Researcher: The target is an M67 family peptidase from Sphingomonas: MTVEISSAARETMLALAADNPLSEVCGLLFGQGSRIDAVTPVRNVAENPLANFELDPSALFAALREERAGGPTVLGYFHSHPNSLSRPSATDIAMARPDNLIWIIIGNELTAWRSTPFGFRQLRVH

The starting minibinder is: MSYEKLVKKMKKANEAIKEVVEILIEEDDGEEAADFRKEVKKSLRILRKLFKKIESGEGDEEELRKEYREARKELYNIMIDFLKQ

The two are predicted to dock like this:
Amino acid sequence: MTVEISSAARETMLALAADNPLSEVCGLLFGQGSRIDAVTPVRNVAENPLANFELDPSALFAALREERAGGPTVLGYFHSHPNSLSRPSATDIAMARPDNLIWIIIGNELTAWRSTPFGFRQLRVH
Amino acid sequence: MSYEKLVKKMKKANEAIKEVVEILIEEDDGEEAADFRKEVKKSLRILRKLFKKIESGEGDEEELRKEYREARKELYNIMIDFLKQ
Repeated sequence: MTVEISSAARETMLALAADNPLSEVCGLLFGQGSRIDAVTPVRNVAENPLANFELDPSALFAALREERAGGPTVLGYFHSHPNSLSRPSATDIAMARPDNLIWIIIGNELTAWRSTPFGFRQLRVH
Repeated sequence: MSYEKLVKKMKKANEAIKEVVEILIEEDDGEEAADFRKEVKKSLRILRKLFKKIESGEGDEEELRKEYREARKELYNIMIDFLKQ
């Protein structure tokens, strides 16, 4: 299984992570099917943003309301790992819903995952 | 992070969640949303009680913060399920 990421979306996520090396940045993924066309950075409201992410509920739920009303499709989330590990953390695994959404994780490289009922399954990135 | 900075951050997050819940309740006042309104109000009450204990310094801080995070996750799940149905 593969995911495609537009150049603009990739550049936005990488720049945000590079500009904030000491905390987890995060945001929303938008697009169609397995193609990510746009991302929206969202404030991380986690208690410990050095090790966790939690999307600002105003932004998250506004996006979900817009999707329900026929607006852009929310494909999933992205977040960065200041510790450079490019795979889901134990906290990510505990937080994830079994909803088949896409998670982009930015550590020393950018990786993509699908949150399945059987855990995270890695996706190949184009 | 200091305890005072953490409590201030948690308070801001609580207000943001409360505002979203109020929007969703006002927009969906029909019969289909009745269970959602009941469940979200119950979840908010639990979250508020936990936050008050944390704010006052009552009890085991680490255990209360764990319960608070679980209560927030549950609240988010209720809201997501409602919007995705």

Modeller: All structures here, and all verdicts on whether binding rises, falls or holds, are computed rather than measured.

Researcher: The binder's K12, in helix 1, has no lasting contact with the target. Does K12->E damage predicted binding?

Modeller: It doesn't; predicted binding improves. E12 forms a salt bridge with target R43, probably helping because a negative side chain suits that arginine better than a positive one. The mutation is kept.

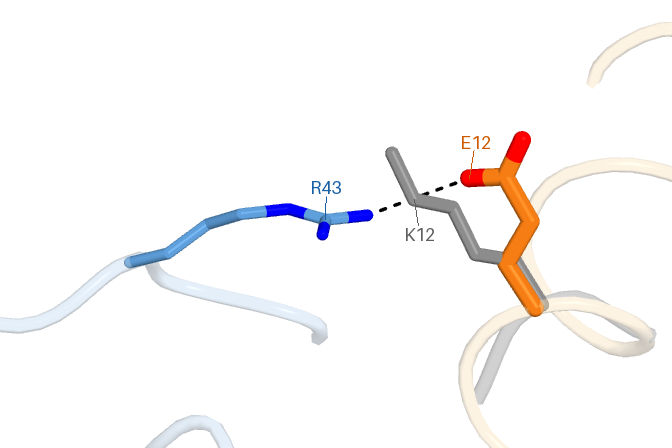
K12->E beside target R43, with the old side chain gray, the new one orange and target residues blue. In every panel, a dashed line is a polar contact in that particular model; the text follows the consensus of the predictions, so the two can differ.

Researcher: Binder E19 in helix 1 has no steady partner, while Y76 in helix 3 hydrogen-bonds to target E54 and lies against it, P57, L60 and F61. Is modelled binding lower or higher after E19->V with Y76->E?

Modeller: Much lower, so both are dropped. V19 meets target S58, and E76 still touches P57 and F61 but brings its negative charge near E54. Repulsion is a plausible cause, though neither mutation is tested alone.

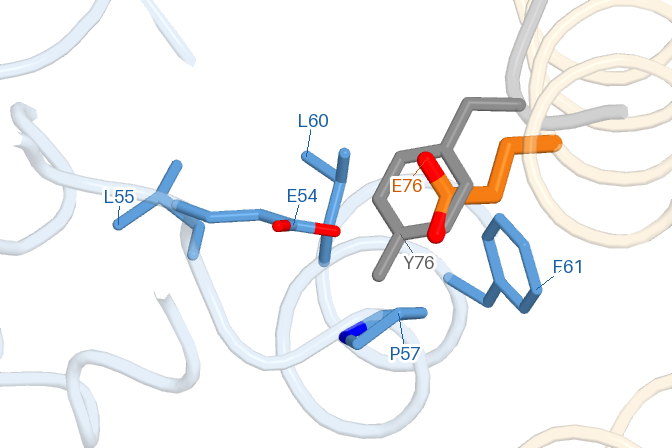
Y76->E with target E54, L55, P57, L60 and F61.

Researcher: Binder R72 in helix 3 rests against target E54 in a salt bridge. Is the R72->W design predicted to bind worse than the best design so far?

Modeller: Yes, it is worse. The tryptophan lies on target P57 and F61, the binder shifts, and its L6 and K9 lose their hold on the target's V45 to E47 stretch. Lost charge pairing and added bulk may both contribute. R72 stays.

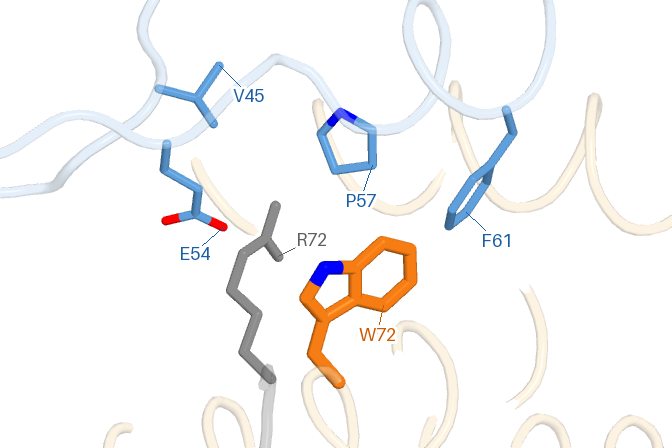
R72->W with target V45, E54, P57 and F61.

Researcher: Binder E12 pairs with target R43. What does E12->T do to the computed strength of the complex?

Modeller: It weakens it, so E12 stays. Threonine finds no stable partner, suggesting that glutamate helps through its salt bridge, beyond simply replacing lysine.

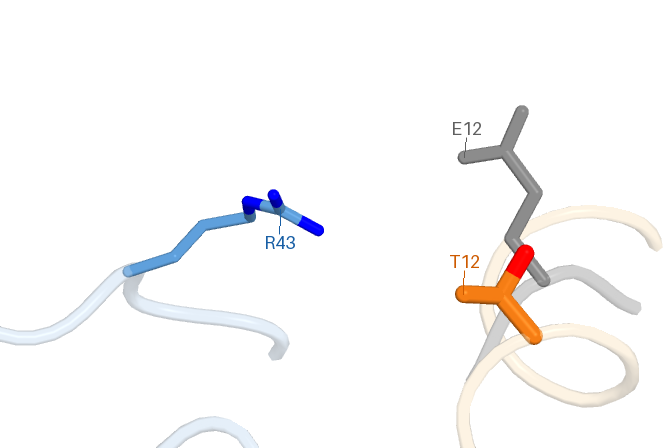
E12->T beside target R43.

Researcher: Binder A16 in helix 1 just grazes target P57 and S58. Might A16->V make a weaker binder?

Modeller: Yes, far weaker in the prediction, and it is dropped. Valine presses on target P57, while binder K9, R72 and I80 lose packing against target V45, E54 and F61, respectively. The branched side chain may be too large to let the helices settle.

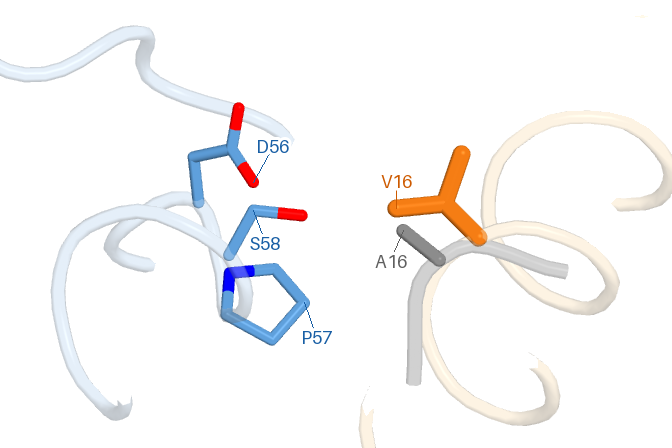
A16->V with target D56, P57 and S58.

Researcher: Binder L6 in helix 1 leans on target E47, and D28 in a loop brushes target R68. Assess whether L6->N with D28->F damages binding.

Modeller: It doesn't; predicted binding improves, and both are carried forward. N6 hardly reaches E47, but binder M10 now does. F28 lies against target R68, which also gains hydrogen bonds to the backbone of binder F82 and L83. An aromatic ring suits arginine's flat charged group and may help position it, although the credit belongs to the pair.

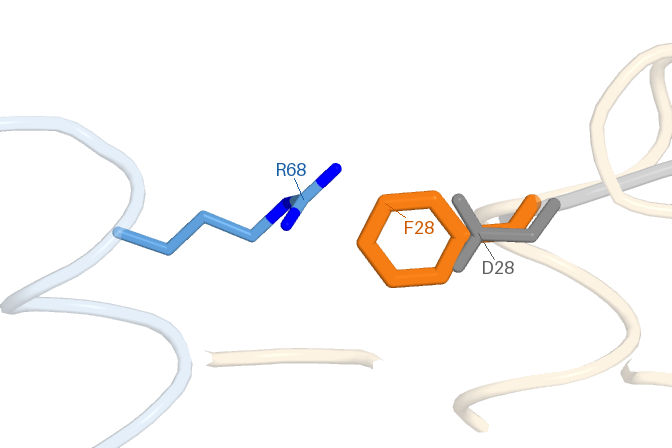
D28->F beside target R68.

Researcher: In helix 3, binder N77 hydrogen-bonds to target R97, and D81 forms a salt bridge with it. Is predicted binding lower or higher after N77->S with D81->K?

Modeller: Neither; essentially the same, and the pair is not kept. S77 only skims R97, and K81 has no steady partner. These polar links may add little, or new packing on target E47 and M95 may compensate.

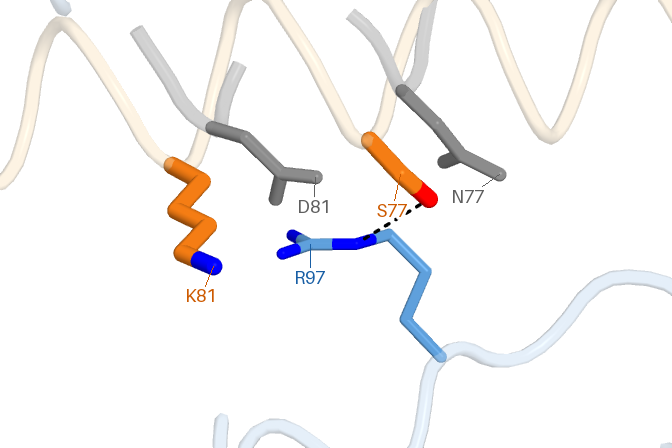
N77->S and D81->K beside target R97.

Researcher: Binder I17 in helix 1 sits against target P57. Is the I17->V design worse at binding than the best design so far?

Modeller: No, it is predicted to be equivalent. Valine still reaches P57, so a smaller hydrophobic side chain seems sufficient. I17 stays.

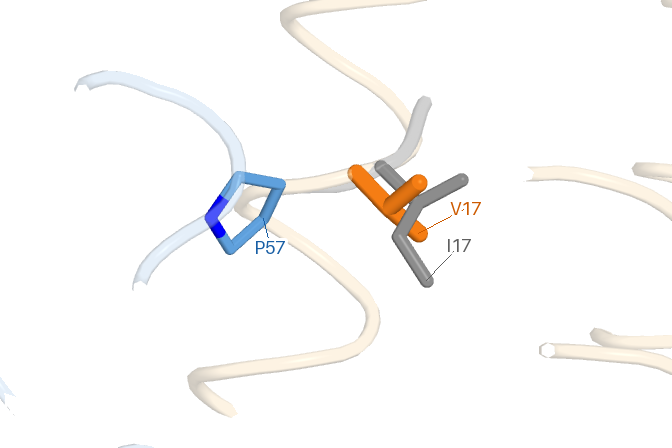
I17->V beside target P57.

Researcher: In helix 3, binder I80 touches target F61 and R97. Binder L83 touches target F61 and R65, and its backbone hydrogen-bonds to R68. What do I80->Q and L83->Q do to the complex's predicted strength?

Modeller: They weaken it greatly and are discarded. Both glutamines still meet F61, and Q80 hydrogen-bonds to target Y77, but binder Y76 leaves F61 and L24 leaves target R65. Polar amides are probably a poor cover for this hydrophobic surface, since burying them costs their bonds to water.

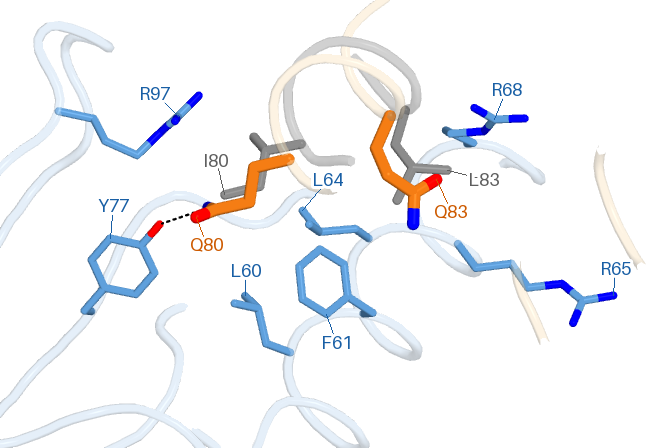
I80->Q and L83->Q with target L60, F61, L64, R65, R68, Y77 and R97.

Researcher: Binder V20 in helix 1 nestles against target P57 and F61. Could you tell me whether V20->W makes a weaker binder?

Modeller: Yes, weaker as modelled, so V20 stays. Tryptophan spreads over target S58, F61, A62 and R65, but binder I23 and L24 lose that arginine and I80 loses F61. The large ring seems to gain contacts at its neighbours' expense.

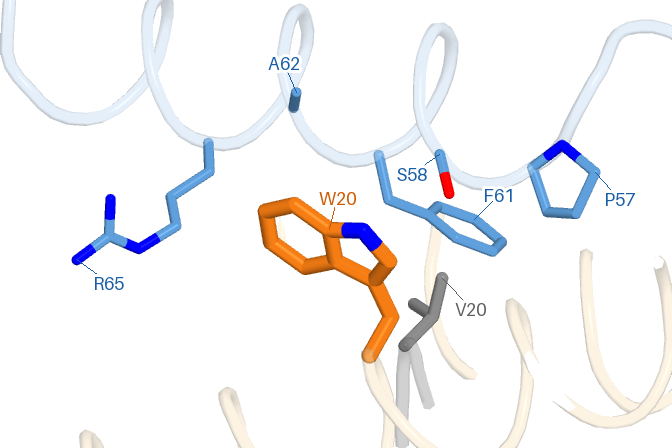
V20->W with target P57, S58, F61, A62 and R65.

Researcher: Binder I80 contacts target F61 and R97, and D81 pairs with that arginine. Does I80->Y with D81->Y damage binding?

Modeller: It does; predicted binding suffers badly, and neither is kept. Y80 lies on target L64 instead, and Y81 makes no lasting contact. Since an earlier design tolerates losing D81, the likelier cause is a poor fit of tyrosine at position 80.

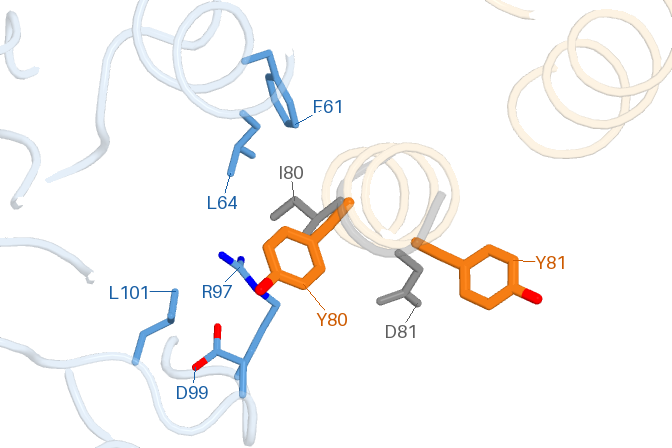
I80->Y and D81->Y with target F61, L64, R97, D99 and L101.

Researcher: Binder M10 in helix 1 rests on target E47. Is computed binding lower or higher after M10->S?

Modeller: Neither; it is about the same. Serine hydrogen-bonds to E47, apparently an even trade for the packing. M10 stays.

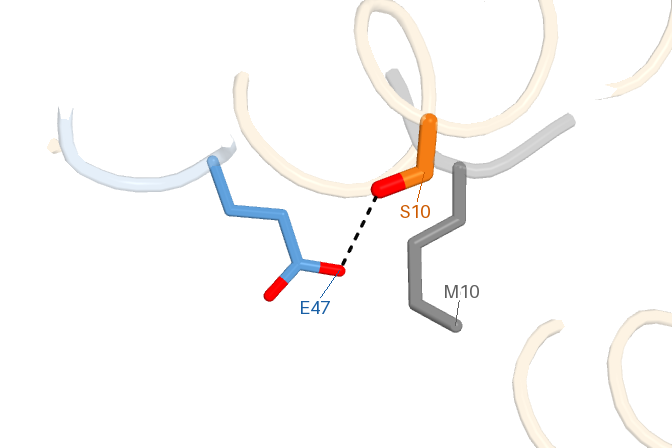
M10->S beside target E47.

Researcher: Binder Y76 now hydrogen-bonds to target E54 and touches L60 and F61. Does the Y76->A design bind worse than the best design so far?

Modeller: No, the prediction is equivalent, and Y76 stays. Alanine scarcely reaches F61, while other binder residues gain packing on target P57, M95 and R97. The ring appears dispensable, so its loss alone probably doesn't explain the large drop with E19->V and Y76->E.

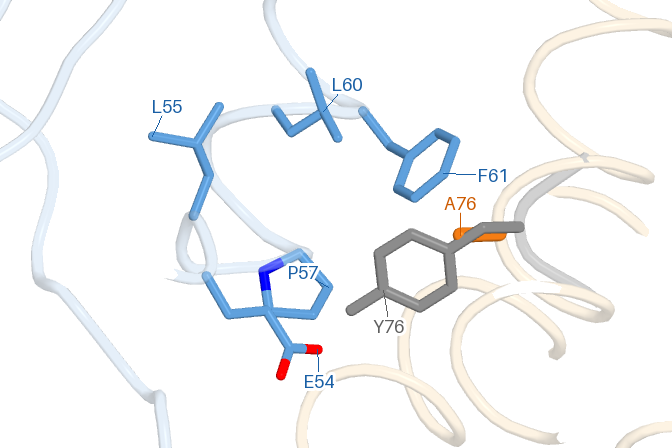
Y76->A with target E54, L55, P57, L60 and F61.

Researcher: In helix 1, binder I17 contacts target P57, and I23 contacts target R65. What do I17->N and I23->M do to the modelled strength of the complex?

Modeller: They weaken it sharply and are dropped. Each new side chain only grazes its partner, and binder I80 loses target F61. Polar asparagine may suit proline's nonpolar ring less than isoleucine or valine does, but the methionine could also be responsible.

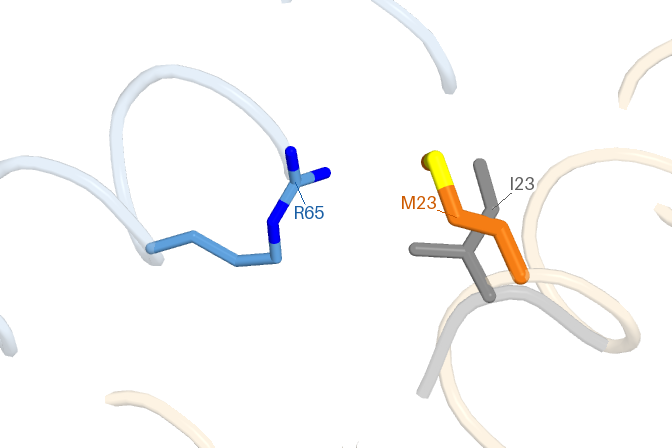
I23->M beside target R65.

Researcher: Binder K73 in helix 3 hydrogen-bonds to the backbone of target A94. I wonder whether K73->V makes a weaker binder.

Modeller: Not weaker, just equivalent in the prediction. Valine has no steady partner, while binder Y76 gains contacts with target E54, L55 and P57. The hydrogen bond seems minor or replaceable. K73 stays.

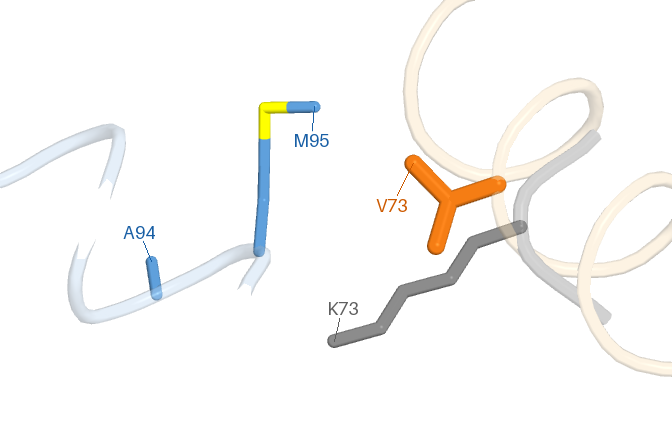
K73->V with target A94 and M95.

Researcher: Binder A13 in helix 1 has no regular contact, and R72 forms a salt bridge with target E54. Assess whether A13->I with R72->K damages binding.

Modeller: It doesn't; predicted binding improves, and both are kept. I13 fits against target V45 and P57, and K72 preserves the salt bridge, although binder M10 loses target E47 and V20 loses P57. Filling a hydrophobic gap is a plausible reason, but the lysine may contribute too.

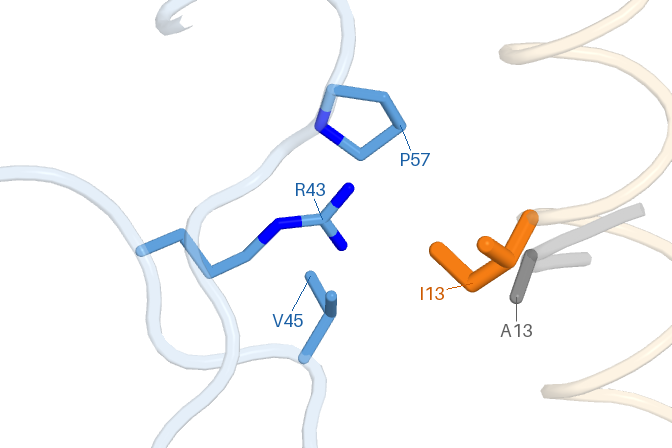
A13->I with target R43, V45 and P57.

Researcher: Binder E27 in helix 1 forms a salt bridge with target R65. Is predicted binding lower or higher after E27->L?

Modeller: Neither; essentially unchanged, so E27 stays. Leucine hardly meets the arginine, suggesting that this bridge adds little, as often happens where water competes for the charges.

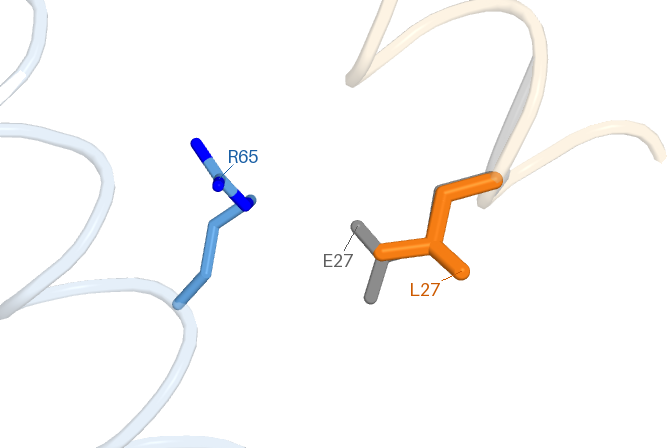
E27->L beside target R65.

Researcher: Neither binder V40 in helix 2 nor A71 in helix 3 steadily touches the target. Does the design with V40->A and A71->Q bind worse than the best design so far?

Modeller: No, it is computed to be equivalent, probably because neither new residue engages the target either. The pair is not adopted.

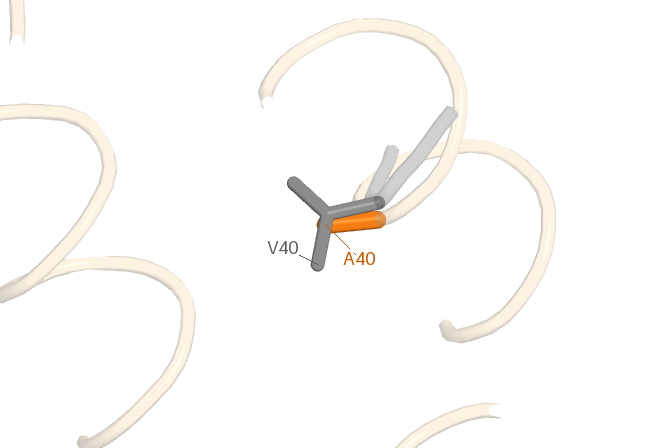
V40->A, with no target residue near enough to be drawn.

Researcher: Binder I13 lies against target V45 and P57, and K84 in helix 3 brushes target L101. What do I13->T and K84->R do to the complex's predicted strength?

Modeller: Nothing notable, and neither is kept. T13 only skims target V45 and E54, and binder E12 loses its bridge to R43. Meanwhile R84 lies on target L64, forms a salt bridge with E67 and hydrogen-bonds to the V74 backbone. Gains at one end may offset losses at the other.

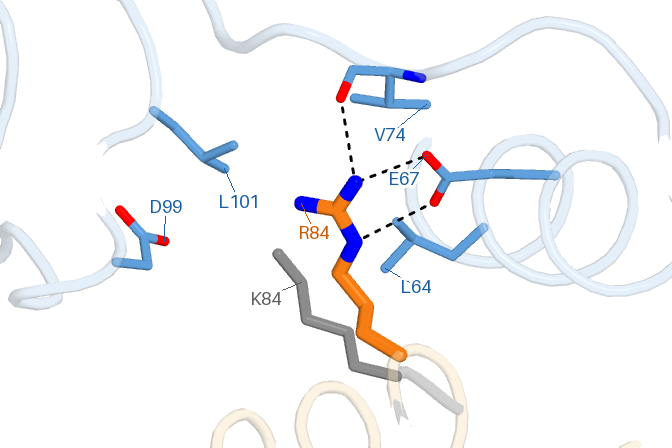
K84->R with target L64, E67, V74, D99 and L101.

Researcher: Which design is best overall?

Modeller: The one carrying L6->N, K12->E, A13->I, D28->F and R72->K. It is predicted to bind far better than the start, with a confidently modelled interface. Its sequence is: MSYEKNVKKMKEINEAIKEVVEILIEEFDGEEAADFRKEVKKSLRILRKLFKKIESGEGDEEELRKEYREAKKELYNIMIDFLKQ

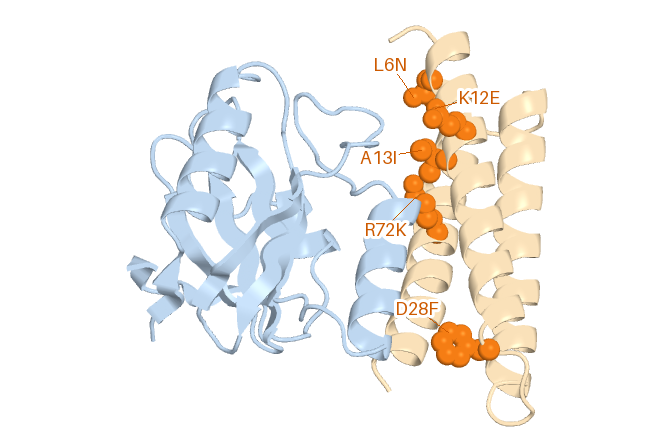
The final complex, with the target pale blue, the binder pale orange and side chains that differ from the start as orange spheres.

Researcher: What does this target want from a binder?

Modeller: The predictions favor medium-sized hydrophobic side chains on helices 1 and 3. Binder I13 and I17 cover target P57, binder V20, M79, I80 and L83 surround target F61, and binder I23 and L24 lie along target R65. Around that core, they favor glutamate at binder position 12 for target R43, the only gain traced to a single mutation, and a positive side chain at 72 for target E54. An aromatic ring at 28 appears to suit target R68, though its benefit, like that of I13, is seen only alongside another mutation. The binder's side chains at 10, 27, 73, 77 and 81 seem replaceable, as does the ring at 76.

The predictions disfavor extra bulk at binder positions 16 and 20, and tryptophan at 72. Less certainly, because the mutations come in pairs, they disfavor polar side chains at 17, 80 and 83, tyrosine at 80, and a negative charge at 76 beside target E54.